# Antibody substitutions against enamine deaminase RidA

The target is enamine deaminase RidA: MTVQHFTPDGMLQPTPYHHVAVGTGAKHVHVSGQIARRADGTPVAPGDLSGQVAQALRNTSVGLTGAGASFADVLRLTFYVTRWSPEKIGDFMAGVESVADEIGLRLPMPPASLIGVDHLFEPDVLVEVEATALLDG

The starting antibody Fv, numbered sequentially along each chain: VH: QVQLVQSGAEVKKPGSSVKVSCKASGYTFTHYVTHWVRQAPGQGLEWMGEIDLPEDTIDYNQRFKGRVTITADESTSTAYMELSSLRSEDTAVYYCARSKHEYAGLLDIWGQGTLVTVSS VL: DIVMTQTPLSLSVTPGQPASISCRSSQSVLLPWGIISLHWYLQKPGQSPQLLIYERSRRASGVPDRFSGSGSGTDFTLKISRVEAEDVGVYYCMQKIGNQYTFGQGTKLEIK

This is the structural model for those sequences.
């Protein structure tokens, strides 16, 4: 197995992500930040954090697949969410859960950070997702 | 339908062991965590341990001090809980339950319960 | 270990009236990203427990909207806006931090 995801004893849990990923391989895969836009630029799920999370993850899956990777190969996810507050966690996780089986994202996710920001690329964008992955070569 | 079906009631003597089965149906067994929870007569719920098939891990409540063993047979979608060195205070209804996703520990589906009576 | 303390331990309610059950944890049940590891279960007479509320305030599938959960810090509340006969049973709060699960002692709800 190229990448293993796990949470060592002594780290805070449960969390919706594993705390650690360990990988061995020669190929580094980086997927640029993805937002809730179709390939033609059409916005998806305006005002709907759950829908935007789902679409941003779908777009991330397209990028990973294009490189020959999947979420099992991911070392790290980073989520940027506009005007984050703890009350948004339900909508955020509903978005993740709604798409996880479709895109082969197992829960808990690979190691992840969620970072609140003031705004993203355009005013309607509520979330952006970055991913890094590792393949044998 | 999504369900957990447990083995039947058992009567045991002190010092013996009991092994309770919990057969899953209606869902992909290997994608969920299976838990064991017991309830002594007239008492509340006590978590005993879990087998996390997605993570291939097993965790136990330390109160049982190594007397509990949890296993699973993926080919039959069945989880097992064995409690050894039985005492009269182990008389209880034993439940299995699954969690929807292991990060939250949400026990959304429960088995019907198995009464284990330990009497001398 | 986190201790979960419920009050009251027994509650008798006239049908149609509200009910409120408190649960206090001995330490924070706050997880990263704002997740609250505090859940509520109902065990009806002669039945297995069933999930009612998860992560403080989210209703499980099929749970009527007369059930609501709230709270912050270490103090949490389950409310039933209008108690019905089918709500009879024992209510348990539960937490999971680390690799241990802890239930409250239970609150028995009865109809007057």
């Amino acid at each position: 197995m190229t990448v293993q995801h796990f949470t060592p004893d002594g780290m805070l849990q449960p969390t919706p992500y594993h705390h650690v990923a360990v990988g061995t391989g020669a190929k580094h895969v980086h997927v640029s930040g993805q937002i809730a836009r179709r390939a033609d630029g059409t916005p998806v799920a305006p005002g709907d954090l759950s829908g935007q999370v789902a679409q941003a993850l779908r777009n991330t899956s397209v990028g990973l697949t294009g490189a020959g990777a999947s979420f099992a190969d991911v070392l790290r996810l980073t989520f940027y969410v506009t005007r984050w507050s703890p009350e948004k966690i339900g909508d955020f996780m509903a978005g993740v859960e709604s798409v996880a089986d479709e895109i082969g994202l197992r829960l808990p996710m690979p190691p992840a950070s969620l970072i609140g920001v003031d705004h993203l690329f355009e005013p309607d964008v509520l979330v952006e997702v970055e991913a890094t992955a590792l393949l044998d070569g | 339908q999504v369900q957990l079906v447990q083995s039947g009631a058992e009567v045991k003597k002190p010092g013996s062991s009991v092994k309770v089965s919990c057969k899953a149906s209606g869902y992909t067994f290997t994608h969920y965590v299976t838990h064991w929870v017991r309830q002594a007569p007239g008492q509340g719920l006590e978590w005993m341990g879990e087998i996390d098939l997605p993570e291939d891990t097993i965790d136990y409540n330390q109160r049982f001090k190594g007397r509990v063993t949890i296993t699973a047979d993926e080919s039959t979608s069945t989880a097992y809980m064995e409690l050894s060195s039985l005492r009269s205070e182990d008389t209880a209804v034993y439940y299995c339950a699954r969690s929807k996703h292991e990060y939250a520990g949400l026990l959304d589906i429960w088995g019907q319960g198995t009464l284990v009576t330990v009497s001398s | 270990d986190i201790v979960m303390t419920q009050t009251p331990l027994s509650l008798s309610v006239t049908p149609g009236q509200p009910a409120s059950i408190s649960c206090r944890s001995s330490q924070s049940v706050l997880l990263p990203w704002g997740i609250i590891s505090l859940h509520w279960y109902l065990q009806k007479p002669g039945q297995s427990p069933q999930l009612l509320i998860y992560e403080r305030s989210r209703r499980a599938s099929g749970v009527p909207d007369r059930f609501s959960g709230s709270g912050s810090g270490t103090d949490f509340t389950l409310k039933i806006s209008r108690v019905e006969a089918e709500d009879v049973g024992v209510y348990y709060c539960m937490q999971k931090i680390g690799n241990q699960y802890t239930f409250g002692q239970g609150t028995k709800l009865e109809i007057k």

All structures and binding effects described here, however plausible, are computed rather than measured.

## Heavy-chain Y103Q

With heavy-chain Y103Q, predicted binding is reduced. In the starting design, this CDR-H3 tyrosine lies against the target's Thr15, Pro16 and Met93 and hydrogen-bonds to its Glu97. The glutamine variant cannot be modelled reliably, so the loss of aromatic packing is only a possible explanation.

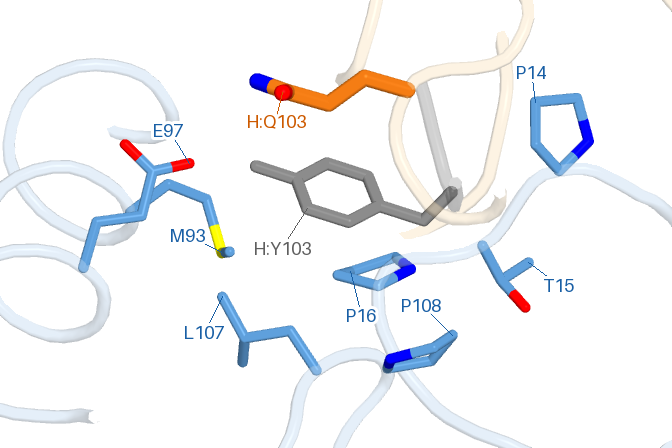
Heavy-chain Y103Q, with the old side chain gray, the new one orange, and target residues including Pro16, Met93 and Glu97 blue. Each close-up shows one of several predicted models, with close polar atoms joined by dashes; some don't hold up in repeat predictions, and the text doesn't count them.

## Heavy-chain Y103F

Heavy-chain Y103F leaves predicted binding essentially unchanged. Phenylalanine gives up the hydrogen bond to target Glu97 but still touches Thr15, Pro16 and Met93, and adds Pro14. This suggests that the ring matters more than the hydroxyl. With no clear gain, tyrosine stays.

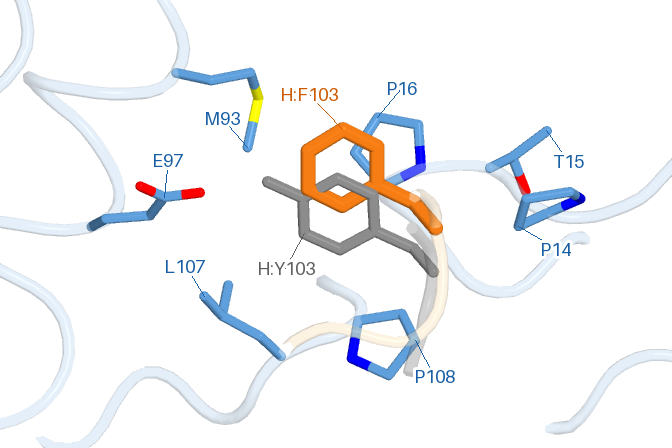
Heavy-chain Y103F beside target Pro14, Thr15, Pro16, Met93 and Glu97.

## Heavy-chain E55R

Predicted affinity holds about steady with heavy-chain E55R in CDR-H2. Glutamate touches target His18 and hydrogen-bonds to it, whereas arginine keeps the contact without the bond. Tolerance of a charge reversal implies that little depends on this bond. The substitution is not carried forward.

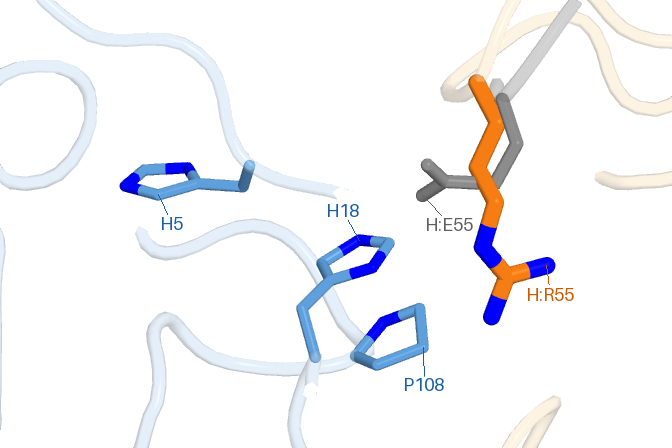
Heavy-chain E55R with target His5, His18 and Pro108.

## Light-chain W33Y and R58K

Together, light-chain W33Y and R58K are disfavored by the calculation. Trp33 in CDR-L1 occupies a largely hydrophobic pocket that includes target Pro16, Tyr17, Ile89, Phe92, Met109 and Leu114, while Arg58 in CDR-L2 rests against target Gly90. A smaller tyrosine may fill the pocket less well, but neither new residue can be placed with confidence, and their effects cannot be separated.

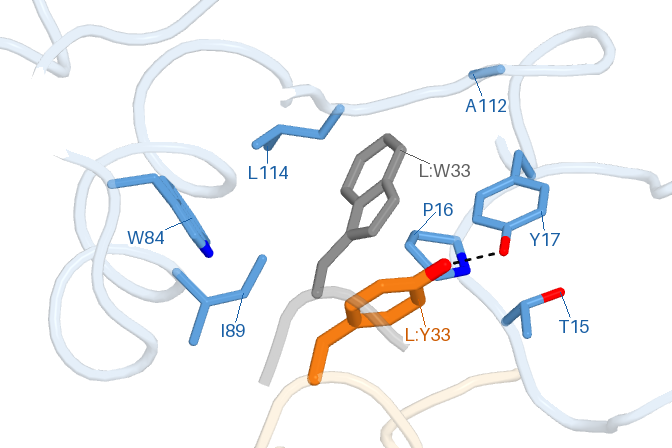
Light-chain W33Y among target Pro16, Tyr17, Trp84, Ile89 and Leu114.

## Light-chain L31Y

Predicted affinity falls with light-chain L31Y. The CDR-L1 leucine makes nonpolar contact with target Leu12 and Pro14. A rigid aromatic ring may be too bulky here, although the variant yields no dependable structure to check.

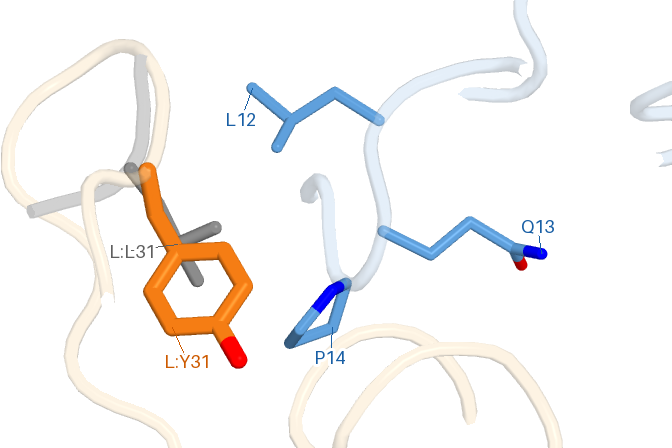
Light-chain L31Y next to target Leu12, Gln13 and Pro14.

## Light-chain L31S

Light-chain L31S also gives weaker predicted binding. Its geometry is uncertain, but a small, polar serine would probably forfeit leucine's hydrophobic contact with target Leu12 and Pro14. The starting Fv remains the best design so far.

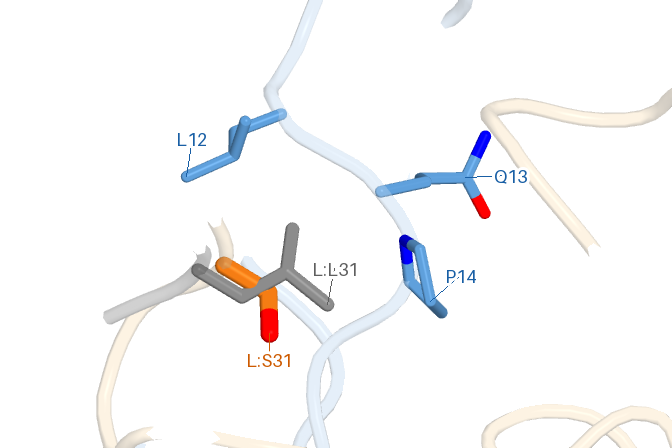
Light-chain L31S next to target Leu12, Gln13 and Pro14.

## Heavy-chain E102Y

With heavy-chain E102Y in CDR-H3, predicted binding is improved. Glutamate sits against target Leu107 and Pro108, while tyrosine spans Leu107 and Pro16. These nonpolar neighbors plausibly suit an aromatic ring better than a carboxylate, which is costly to remove from water. This variant becomes the best design so far.

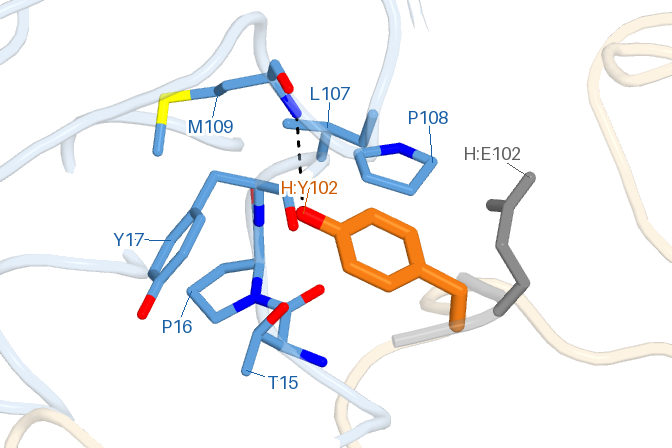
Heavy-chain E102Y near target Pro16, Leu107 and Pro108.

## Heavy-chain H31K and light-chain G98N

Combining heavy-chain H31K with light-chain G98N makes predicted binding much stronger. In CDR-H1, histidine only grazes target Asp101, whereas lysine forms a salt bridge with it. In CDR-L3, asparagine preserves glycine's backbone-to-backbone hydrogen bond with target Gln13 and adds a side-chain bond to that residue's backbone.

Elsewhere, light-chain Arg58 loses contact with target Gly90. The new polar interactions could both contribute, but neither substitution is tested alone. Both are carried forward.

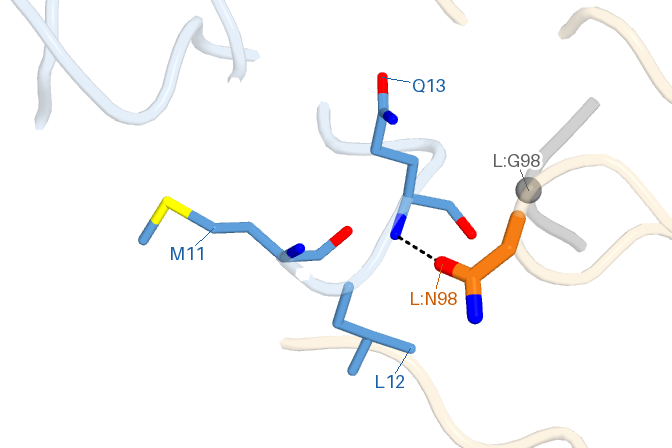
Light-chain G98N alongside target Met11, Leu12 and Gln13.

## Light-chain L31M

Light-chain L31M is computed to be unfavorable. Like leucine, methionine contacts target Leu12 and Pro14, and it also touches Gln13, so the contacts do not explain the result. Given the tyrosine and serine variants, leucine's compact, branched, nonpolar shape may be what suits this site. Leucine is retained.

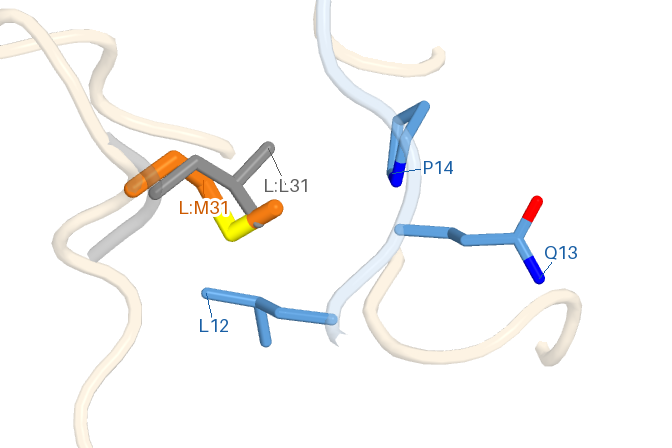
Light-chain L31M with target Leu12, Gln13 and Pro14.

## Light-chain K96G

Predicted affinity rises sharply with light-chain K96G in CDR-L3. Lysine presses against target Pro14, which glycine hardly reaches. Hydrogen bonds also disappear between heavy-chain Pro54 and target Arg106, and between heavy-chain Glu55 and target His18.

These losses do not account for the gain. Removing lysine may relieve crowding or avoid burying a charge against proline. The substitution joins the best design so far.

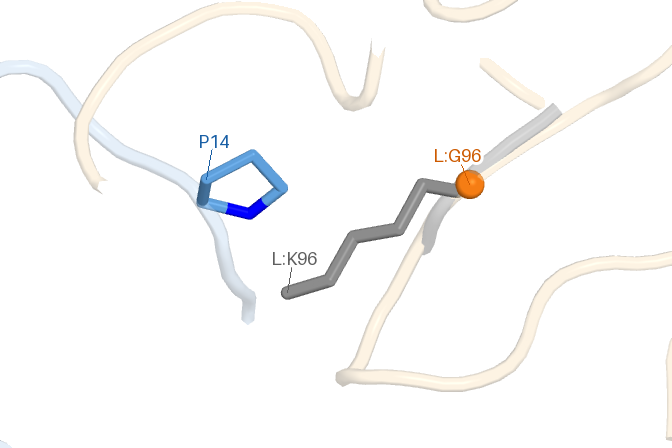
Light-chain K96G beside target Pro14.

## Heavy-chain H101N and light-chain I97L

Pairing heavy-chain H101N with light-chain I97L is computed to be roughly neutral. His101 in CDR-H3 touches target Leu107 and Pro108 and hydrogen-bonds to the Leu107 backbone; asparagine keeps only the Pro108 contact. In CDR-L3, isoleucine skims target Leu12, Gln13 and Pro14, while leucine settles against Leu12.

Heavy-chain Glu55 also regains its bond to target His18, and heavy-chain Tyr103 meets target Ile89. Gains and losses may cancel, and neither substitution is kept.

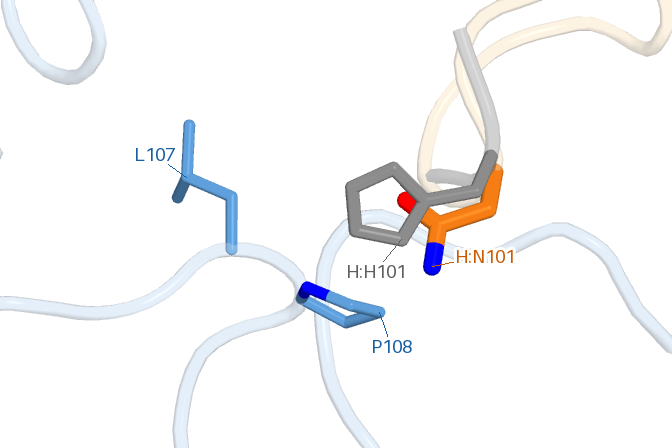
Heavy-chain H101N near target Leu107 and Pro108.

## Heavy-chain K100H

Heavy-chain K100H makes predicted binding much weaker. This CDR-H3 lysine forms a salt bridge with target Glu97. Histidine, shorter and mostly uncharged, lies against target Leu107 instead. Losing the charge pair is the likely cause, and the return of the bond between heavy-chain Glu55 and target His18 does not compensate. Lysine stays.

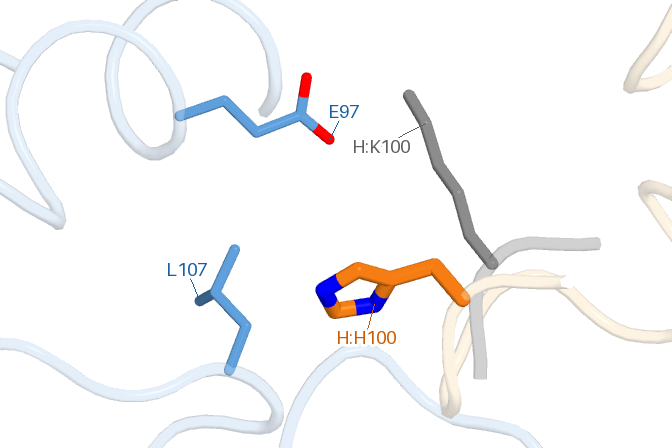
Heavy-chain K100H with target Glu97 and Leu107.

## Heavy-chain Y102R

The calculation disfavors heavy-chain Y102R. In the best design so far, the tyrosine now contacts target Met93, Glu97, Leu107 and Pro108 and hydrogen-bonds to Glu97. Arginine merely brushes target Pro14.

Its heavy-chain neighbors change too: Lys100 loses its salt bridge to target Glu97, and His101 loses its hold on target Leu107. Heavy-chain Tyr103 gains contact with target Thr15 and Pro16, and heavy-chain Glu55 bonds to target His18, but these gains appear insufficient. The tyrosine, which may help position the whole loop, is retained.

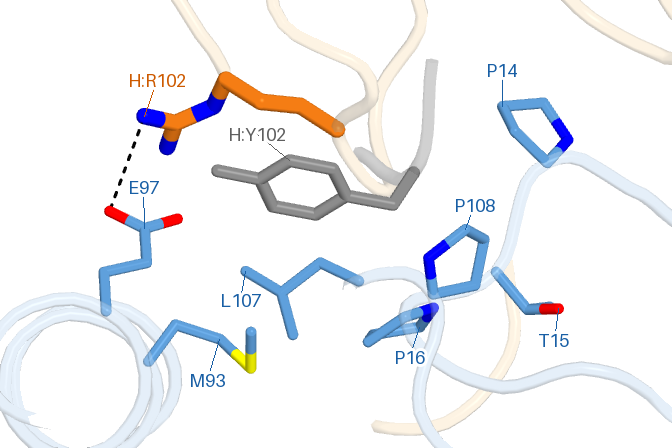
Heavy-chain Y102R among target Pro14, Met93, Glu97, Leu107 and Pro108.

## Heavy-chain Y103R

Predicted binding is reduced by heavy-chain Y103R. Tyrosine, which at this stage rests on target Met93, gives way to an arginine that forms a salt bridge with target Glu97. Heavy-chain Glu55 bonds to target His18, and heavy-chain Ala104 reaches target Pro14. The ring's packing seems worth more than these additions, perhaps because Glu97 already has a charged partner in the best design so far.

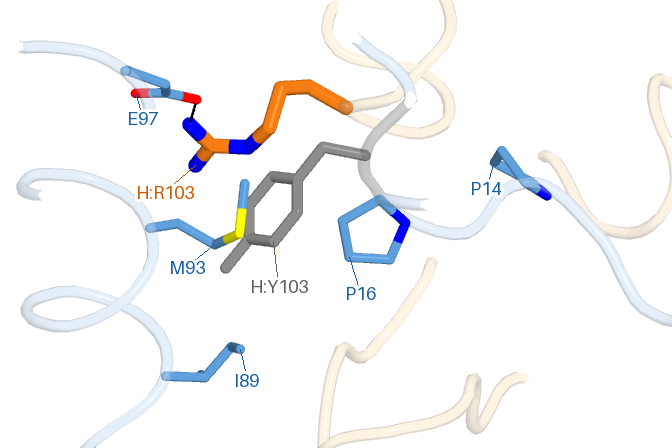
Heavy-chain Y103R near target Pro14, Met93 and Glu97.

## Heavy-chain Y103L

With heavy-chain Y103L, predicted affinity falls. Leucine loses tyrosine's contact with target Met93 and finds no consistent replacement, although heavy-chain Glu55 again bonds to target His18. Hydrophobicity alone appears insufficient, since only aromatic phenylalanine has matched tyrosine here. Tyrosine is kept.

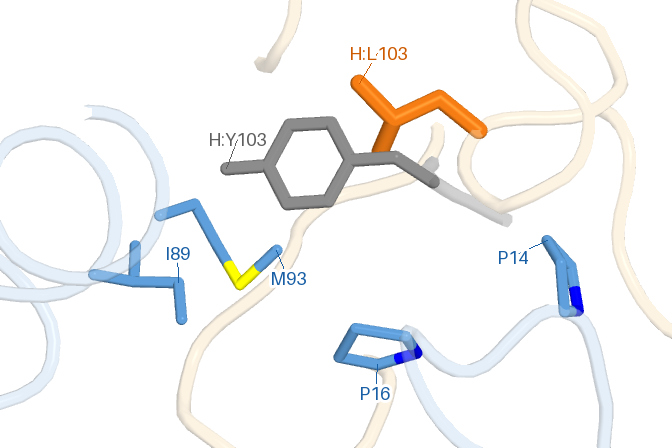
Heavy-chain Y103L with target Pro14, Pro16, Ile89 and Met93.

## Heavy-chain H31K and E102Y with light-chain K96G and G98N

The best design overall carries these four substitutions. Its predicted binding is much stronger than that of the starting Fv, and its interface is modelled with confidence.

Its sequence: VH: QVQLVQSGAEVKKPGSSVKVSCKASGYTFTKYVTHWVRQAPGQGLEWMGEIDLPEDTIDYNQRFKGRVTITADESTSTAYMELSSLRSEDTAVYYCARSKHYYAGLLDIWGQGTLVTVSS VL: DIVMTQTPLSLSVTPGQPASISCRSSQSVLLPWGIISLHWYLQKPGQSPQLLIYERSRRASGVPDRFSGSGSGTDFTLKISRVEAEDVGVYYCMQGINNQYTFGQGTKLEIK

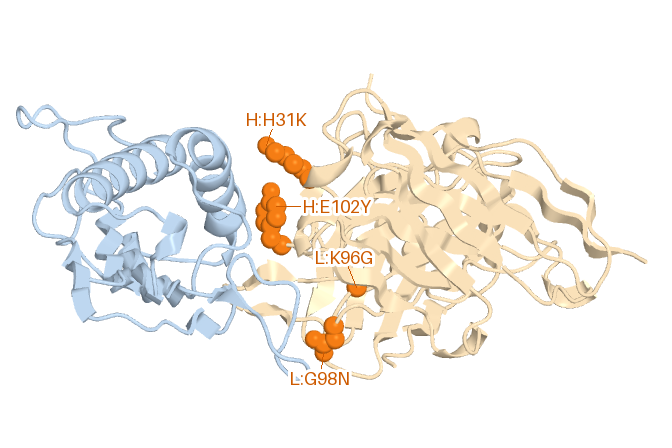
The whole final complex, with the target pale blue, the binder pale orange, and side chains that differ from the start as orange spheres.

## What RidA wants from a binder

On the heavy chain, the predictions favor lysines at positions 31 and 100, facing the target's helical Asp101 and Glu97, though only Lys100 is tested alone. They also favor aromatic rings in CDR-H3: tyrosine at 102 against target Met93, Glu97, Leu107 and Pro108, and tyrosine at 103 against Met93. Phenylalanine serves about as well at 103 in the starting design.

On the light chain, the favored design places Trp33 in the hydrophobic pocket and Leu31 against target Leu12 and Pro14, supported by nonpolar contacts from the unvaried Pro32 and Ile35 of CDR-L1. Glycine is preferred to lysine at 96, and Asn98, introduced together with heavy-chain Lys31, bonds to the backbone of target Gln13.

The calculations argue against charged residues at heavy-chain 102, nonaromatic residues at heavy-chain 103, breaking the salt bridge of heavy-chain Lys100, and replacing light-chain Leu31. An added contact is not enough to justify a substitution, since predicted binding can weaken with a new salt bridge and strengthen when a side chain is removed.